Editing a minibinder against the methyltransferase RsmD

The target is RsmD, the 16S rRNA (guanine(966)-N(2))-methyltransferase, from a Thermoanaerobaculia bacterium.

Target sequence: MRIEAGELKGRAVAVPPGARPTEGRVRGALLSIWSERLPDARFLDLFAASGAVGLEALSRGALEAVFVESGREACKVLERNLRLAPAGATRLVRLAVPEALGALAAAGERFDLVFADPPYAWTVTEVFLNGVAAILATGGELALEHSRRVRPPESGGGLVRREARRYGESALAFYAREP

Starting binder, 74 residues: RELRPGDTVPQVVRLFVDANTAYDAAGGKGKAASIARFEEYLAALQEINKAKPSDEARMAISFVKKHIERVKRQ

Predicted complex (target, then binder):
């Protein structure tokens, strides 16, 4: 698959064996929705796999992208893909998502834009939303990709589901703090 | 932190990212001082590339230049 727009347009991104890549339509729509927010943003790619979404964010003007991936083979592929971007602007966190969110929070890190595309068997809970809330910057937003057959929580950690977008068998749910 | 002799390309980019993040967090206050700091990081990358040209350094230079120009237009 290839980066679709920005400074890295056309660069090839390898997909780890067995990974369900974020559909190109969903990735394109997400980053279009966030287009005015991406410049200089700190971006967090949870369940990063190939890192295509975080790399697309960097290509479109994000200042930094942090990638969370715990799979051994996926991390090898992700490390290779991250060579497309300046090394000081990326960081790979080799932990499962719950542990990674805790570690990022303990370090005082905050992110403007957070994307999560968990495996469909991974259950999204209010505990997950609490973890994301702890690392969202003021005005930050979470986009969650999920199966249309799953109903993610309406709220958690002070985050409220504000908007949903449907893309065939997938959906994007957007979470933010109430104004 | 201050630049140090021997800082690598990734280390200088990291300094730039941290400084730009701090500038954004301050709501754009101290723009001129921040741009001056950013230009020092750019100059450091250019010196590294001049001494030992590399794709890594060229990519970092392009990245830092792009973000500096964005700040200048604000």
């Amino acid at each position: 698959m290839r980066i679709e727009a920005g400074e890295l347009k056309g660069r090839a991104v390898a997909v780890p064996p067995g990974a369900r890549p974020t559909e190109g339509r969903v990735r394109g729509a997400l980053l279009s929705i966030w287009s005015e927010r991406l410049p200089d943003a700190r971006f967090l790619d949870l369940f990063a796999a190939s890192g295509a979404v975080g790399l697309e964010a960097l290509s479109r003007g994000a200042l930094e992208a942090v990638f969370v991936e715990s799979g051994r083979e996926a991390c090898k592929v992700l490390e290779r893909n991250l060579r497309l971007a300046p090394a000081g602007a990326t960081r790979l966190v080799r932990l499962a998502v719950p542990e990674a969110l805790g570690a990022l929070a303990a370090a005082g890190e905050r992110f403007d834009l957070v994307f999560a595309d968990p495996p469909y068997a991974w259950t999204v809970t209010e505990v997950f939303l609490n973890g994301v809330a702890a690392i969202l910057a003021t005005g930050g937003e979470l986009a969650l990709e999920h199966s249309r057959r799953v109903r993610p929580p309406e709220s958690g950690g002070g985050l409220v589901r504000r908007e949903a977008r449907r893309y065939g068998e997938s959906a994007l749910a957007f979470y933010a703090r109430e104004p | 932190r201050e630049l140090r002799p021997g800082d690598t390309v990734p280390q200088v980019v990291r300094l730039f990212v941290d400084a730009n993040t701090a500038y954004d967090a301050a709501g754009g206050k101290g723009k001129a001082a921040s741009i001056a700091r950013f230009e020092e990081y750019l100059a450091a990358l250019q010196e590294i590339n001049k001494a030992k040209p590399s794709d890594e350094a060229r990519m970092a230079i392009s990245f830092v230049k792009k973000h500096i120009e964005r700040v200048k237009r604000q």

The site consists mostly of target loops, with a nonpolar patch around Leu63 and Pro86 to Ala89 bordered by the acidic Glu7, Asp40 and Glu64. The binder meets it with its first and third helices. Every structure and every effect on binding described here is computed, not measured. Each variant is made from, and compared with, the parent, meaning the best design so far.

In what direction, if any, would Pro10Arg/Val17Ile move binding?

Result: Downward, by prediction. In the parent's first helix, Pro10 rests on target Ala87, and Val17 on target Leu63, Glu64 and Ala89. The variant sits differently, with Arg10 on target Ala107 and Gly108, near the like-charged Arg110, and Ile17 on target Val93 and Ala103. Either edit could be behind the move.

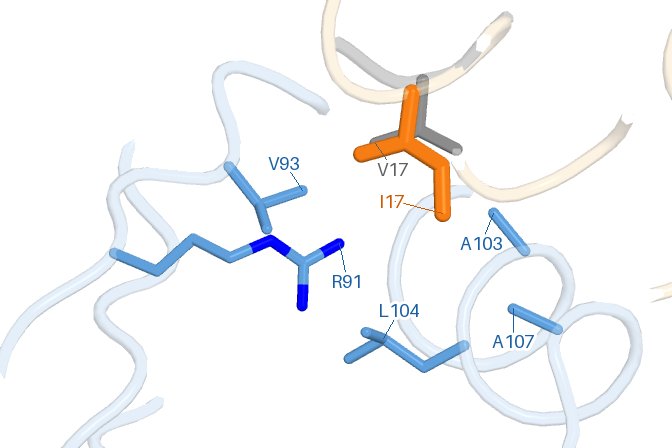
Val17Ile near target Val93 and Ala103, with the parent laid onto the variant's pose; close-ups show old side chains in gray, new ones in orange and target residues in blue. These views use one predicted model apiece and draw its polar contacts as dashes; the text goes by what most predictions agree on, which may be fewer bonds.

Does Val17Ala/Phe63Tyr bind more tightly or more loosely than the parent?

Result: Far more loosely, the model predicts. Binder Val17 and Phe63, from opposite interface helices, share target Leu63 and Ala89. Shrinking one and adding a hydroxyl to the other may spoil this nonpolar cluster, though the variant cannot be placed reliably.

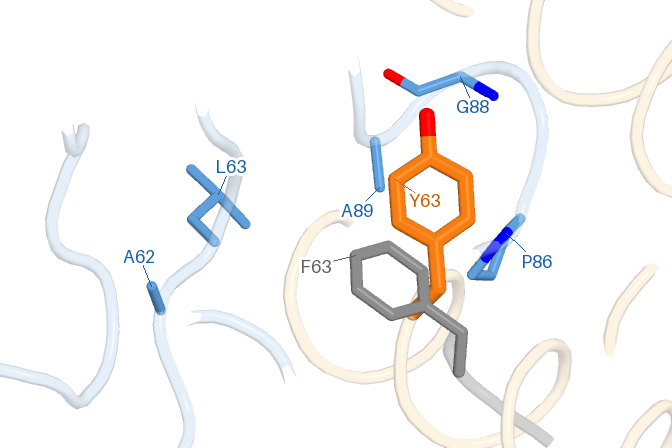
Phe63Tyr with target Leu63, Pro86 and Ala89.

What does Pro10Asn/Arg14Gln/Asp24His/Met59Trp do to the strength of the complex?

Result: It greatly weakens the modelled complex. Binder Gln14 loses arginine's salt bridge to target Glu64, a plausible cost. Trp59 trades target Leu84 for Leu8, and Asn10 stays on target Ala87. New contacts, including a hydrogen bond from His24 to target Asp40, do not compensate.

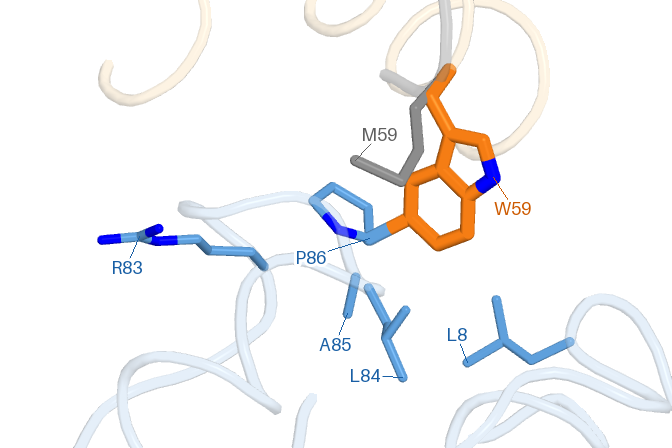
Met59Trp with target Leu8, Leu84, Ala85 and Pro86.

Does Pro10Thr/Asp24Tyr lose affinity for the target?

Result: No, it gains predicted affinity and becomes the parent. Binder Thr10 keeps the contact with target Ala87. Where Asp24 only grazes target Asp40, Tyr24 lies against it and forms a hydrogen bond. Replacing an acid that faces another acid probably helps, although neither edit is tested alone.

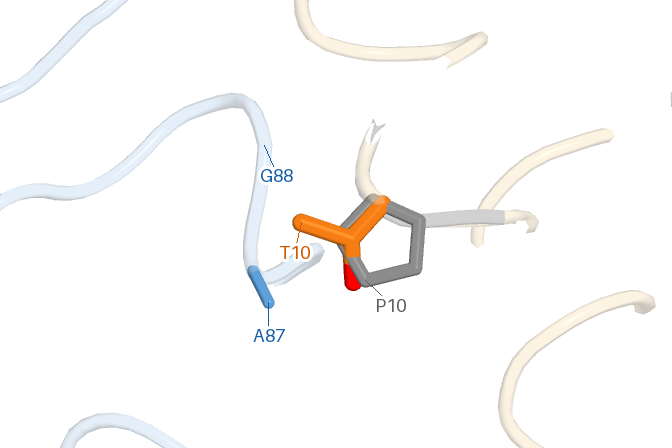
Pro10Thr with target Ala87 and Gly88.

What happens to binding in His67Ile/Arg70Glu?

Result: It is predicted to fall steeply, and no dependable pose emerges. From the parent's third helix, His67 hydrogen-bonds to target Asp40 and Arg70 forms a salt bridge with it. Isoleucine cannot make that hydrogen bond, and glutamate would likely repel the aspartate.

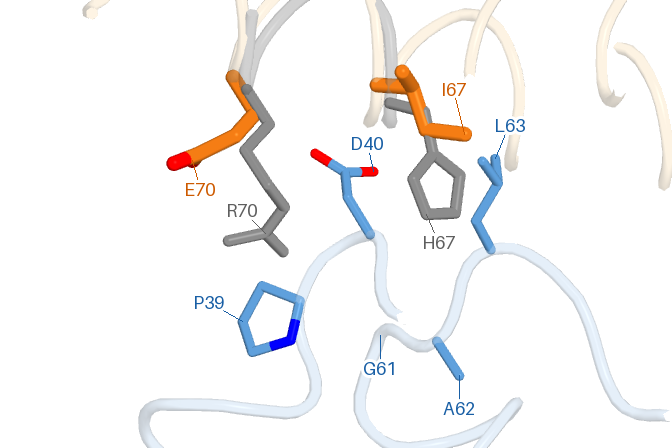
His67Ile/Arg70Glu laid onto the parent's pose, with target Pro39, Asp40 and Leu63.

Does Val13Leu/Val17Asn help or hurt?

Result: It hurts predicted binding badly, leaving the placement uncertain. In the parent, Val13 lies on target Gly88, and Val17 on the patch around target Leu63. Leucine may be too long for so close an approach, and asparagine too polar for the patch.

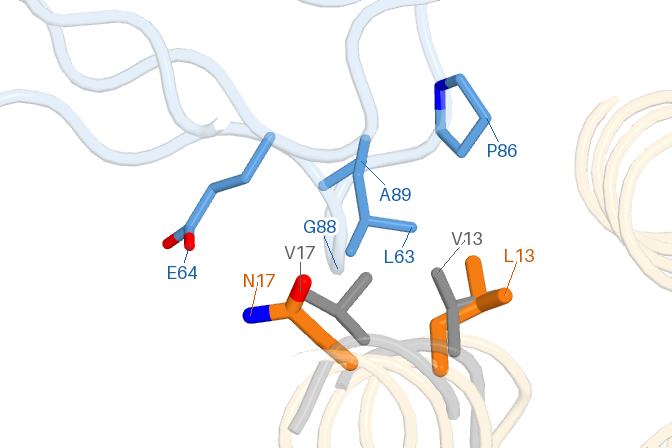
Val13Leu/Val17Asn laid onto the parent's pose, with target Leu63, Glu64, Gly88 and Ala89.

Which way, if at all, would His67Asn/Arg70Asp move binding?

Result: Sharply downward in the prediction, with no trustworthy pose. Binder Asn67 can still donate a hydrogen bond but may not reach target Asp40, while Asp70 replaces that residue's positive partner with another acid.

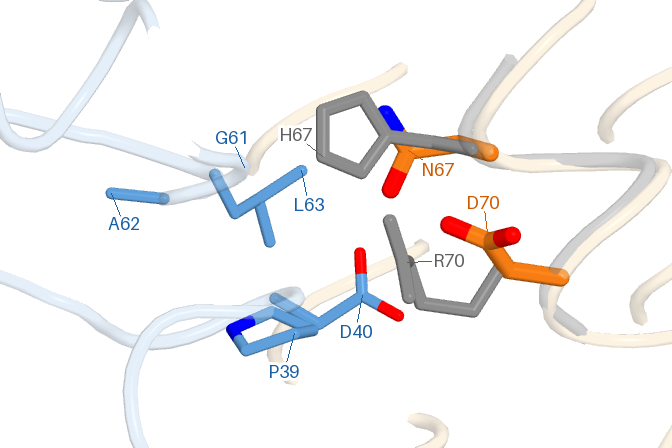
His67Asn/Arg70Asp laid onto the parent's pose, with target Pro39, Asp40 and Leu63.

Is Val17Tyr/Asn20Tyr/Thr21Asp/Ser62Asn a tighter or a looser binder than the parent?

Result: Much looser, as computed, and its position is unresolved. The parent's Val17 and Asn20 both lie on target Leu63, where two tyrosines may be too bulky. Thr21 only brushes target Arg42 and Leu63, and Ser62 makes no lasting contact.

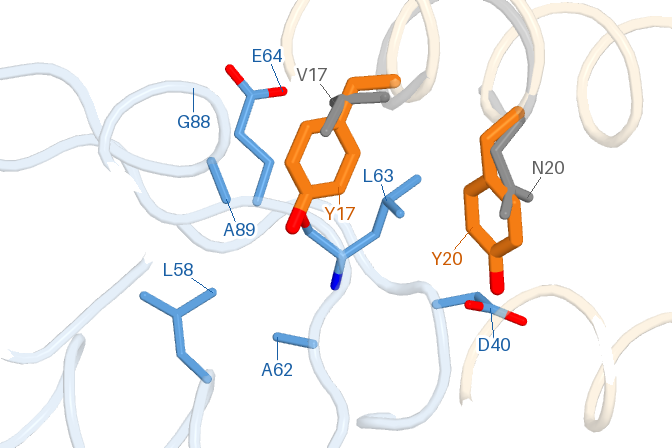
Val17Tyr and Asn20Tyr laid onto the parent's pose, with target Asp40, Leu63 and Glu64.

What does Gln11Glu do to the strength of the complex?

Result: It weakens the predicted complex considerably. Neither side chain at this first-helix position touches the target consistently, so the contacts offer no explanation. Extra negative charge near an acidic site is one possibility.

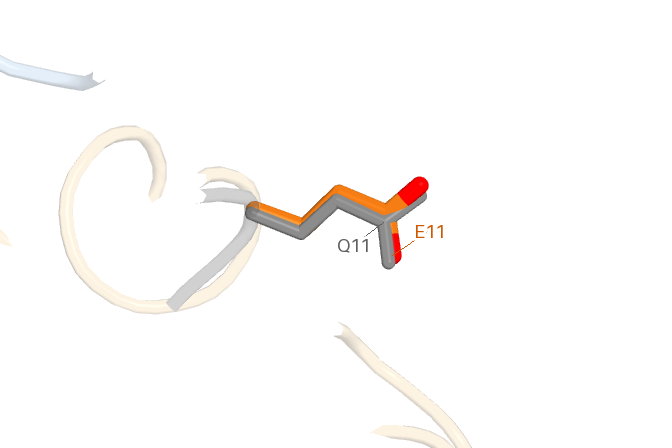
Gln11Glu, with no target residue close enough to draw.

Does Phe16Met/Lys66Arg lose affinity?

Result: Yes, much of the predicted affinity is lost. Binder Met16 settles on target Leu63 and Arg66 forms a salt bridge with target Glu7, where the old side chains make only glancing contact. These apparent gains leave the loss unexplained.

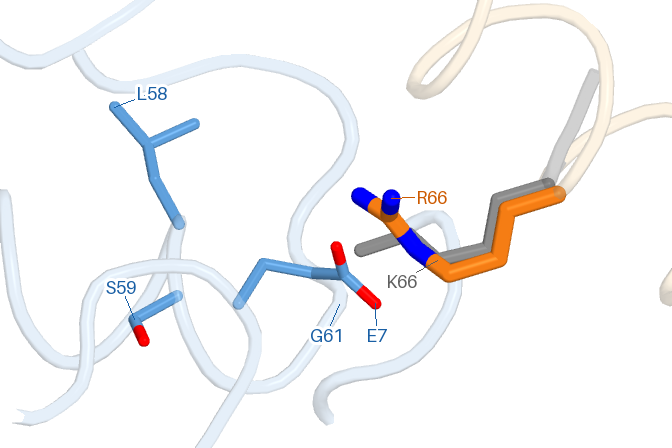
Lys66Arg with target Glu7 and Ser59.

What happens to binding in Thr10Arg?

Result: It is expected to stay about level, so the parent is kept. Binder Arg10 rests on target Ala87 as threonine does. Val13 picks up target Ala87, while Val17 lets go of target Ala89. Since arginine is tolerated here, Val17Ile becomes the likelier cause of the first variant's shift, although the parents differ.

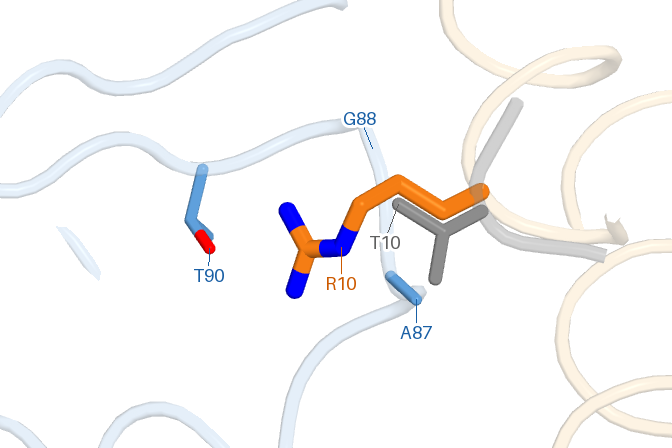
Thr10Arg with target Ala87, Gly88 and Thr90.

Does Val13Leu/Val17His/Phe63Leu/Arg70Phe help or hurt?

Result: It hurts greatly in the model, which finds no convincing placement. Three of the binder's contacts with the nonpolar patch change shape at once, and Phe70 cannot form the salt bridge to target Asp40. The blame cannot be divided among them.

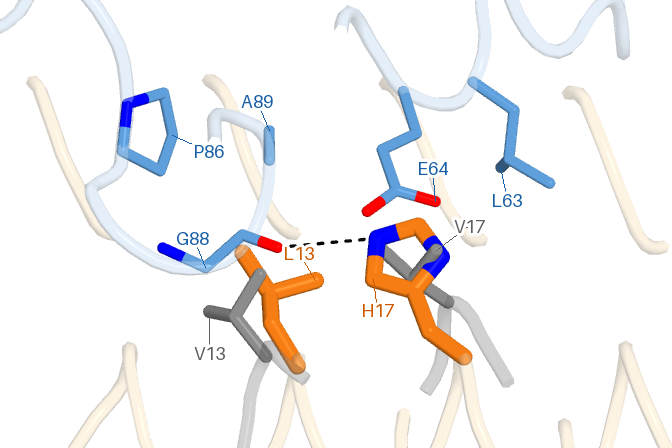
Val13Leu and Val17His with target Leu63, Glu64, Gly88 and Ala89.

In what direction, if any, would Arg14Asn move binding?

Result: Far downward, by prediction. Binder Arg14 forms a salt bridge with target Glu64 and a hydrogen bond to the backbone of target Gly88. The short, neutral asparagine makes neither, and binder Val17 also loses target Ala89. This lone edit suggests that arginine's reach and charge matter here.

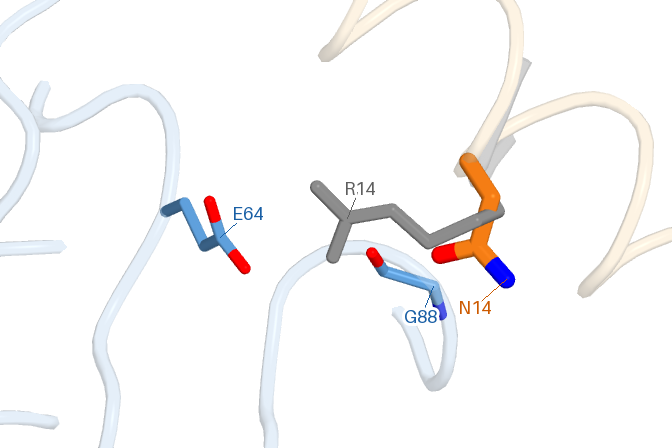
Arg14Asn with target Glu64 and Gly88.

Does Thr10Arg/Ala19Ser/Asn20His/Glu69Asp bind more tightly or more loosely than the parent?

Result: More tightly, the model predicts, and it becomes the parent. Binder His20 keeps asparagine's contact with target Leu63 and adds a hydrogen bond to target Asp40, while Tyr24 loses its hold on that aspartate. Val13 and Glu56 join Arg10 on target Ala87, and Val17 leaves target Ala89. Ser19 and Asp69 make no regular contact. His20 is a plausible contributor, but it is not isolated.

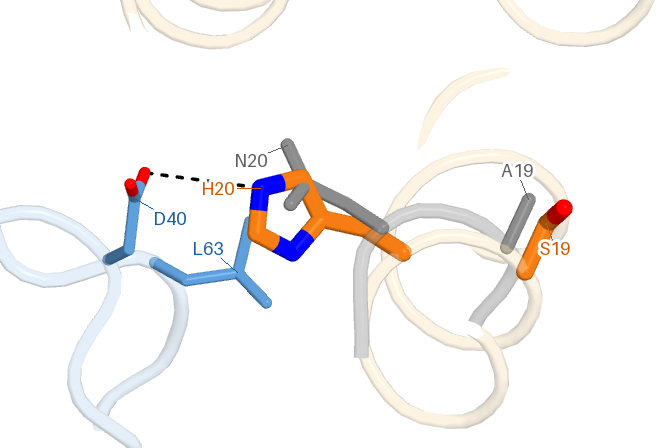
Asn20His and Ala19Ser with target Asp40 and Leu63.

What does Tyr24Arg do to the strength of the complex?

Result: It strengthens the modelled complex, and the edit is carried forward. Binder Tyr24 now hardly reaches target Asp40. Arg24 lies against that residue, hydrogen-bonds to its backbone and forms a salt bridge with target Asp112. A long, positive side chain seems to suit this acidic edge, even though binder His20 gives up its hydrogen bond.

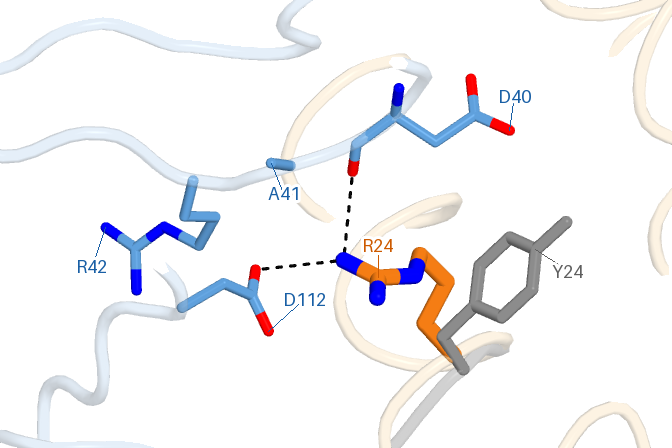
Tyr24Arg with target Asp40, Arg42 and Asp112.

Does His67Tyr lose affinity?

Result: Yes, predicted affinity drops heavily. Binder Tyr67 still touches target Asp40 and Leu63 and gains hydrogen bonds to the backbone of target Gly61, Ala62 and Leu63. However, it loses histidine's hydrogen bond to target Asp40. That bond, or the smaller ring's fit, appears to be worth more.

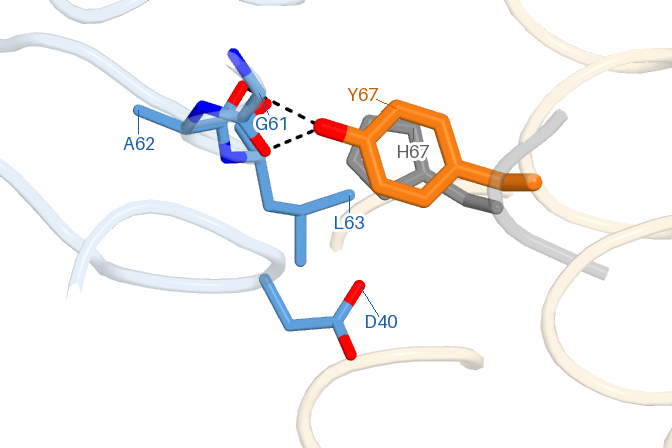
His67Tyr with target Asp40, Gly61, Ala62 and Leu63.

The best design overall is the Tyr24Arg variant, which differs from the start by Pro10Arg/Ala19Ser/Asn20His/Asp24Arg/Glu69Asp. It is predicted to bind far better than the start, with a confidently modelled interface.

Final sequence: RELRPGDTVRQVVRLFVDSHTAYRAAGGKGKAASIARFEEYLAALQEINKAKPSDEARMAISFVKKHIDRVKRQ

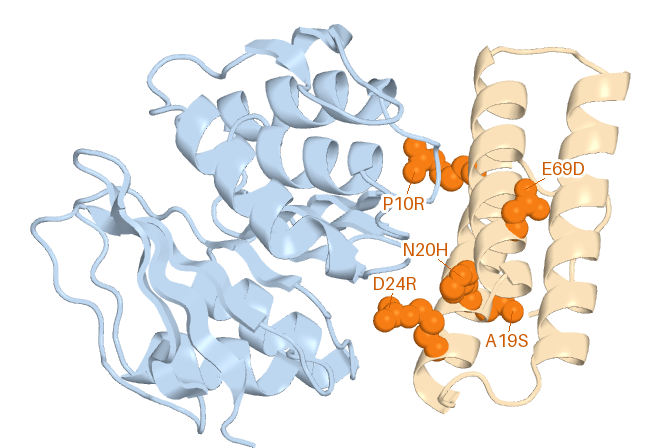
The whole final complex, with the target in pale blue, the binder in pale orange and side chains that differ from the start as orange spheres.

What does this target want from a binder?

The predictions favor positive charges and hydrogen-bond donors along the site's acidic border. Single edits give the clearest support to binder Arg14 at target Glu64, Arg24 at target Asp40 and Asp112, and His67 at target Asp40. Binder Arg70 and His20 also meet target Asp40, and Lys66 pairs with target Glu7, but these are changed only alongside other positions.

On the nonpolar patch, the predictions favor keeping the binder's compact Val13 and Val17, with Met59 and Phe63 against target Pro86, again on the evidence of combined edits. Binder position 10 accepts either threonine or arginine.

The predictions disfavor an acid at binder position 11 and a short, neutral side chain at 14. In combination with other edits, they also disfavor an acid at 70 and every replacement tried for Val17. Extra contacts alone are a poor guide, since several variants that gain them are predicted to bind much less well.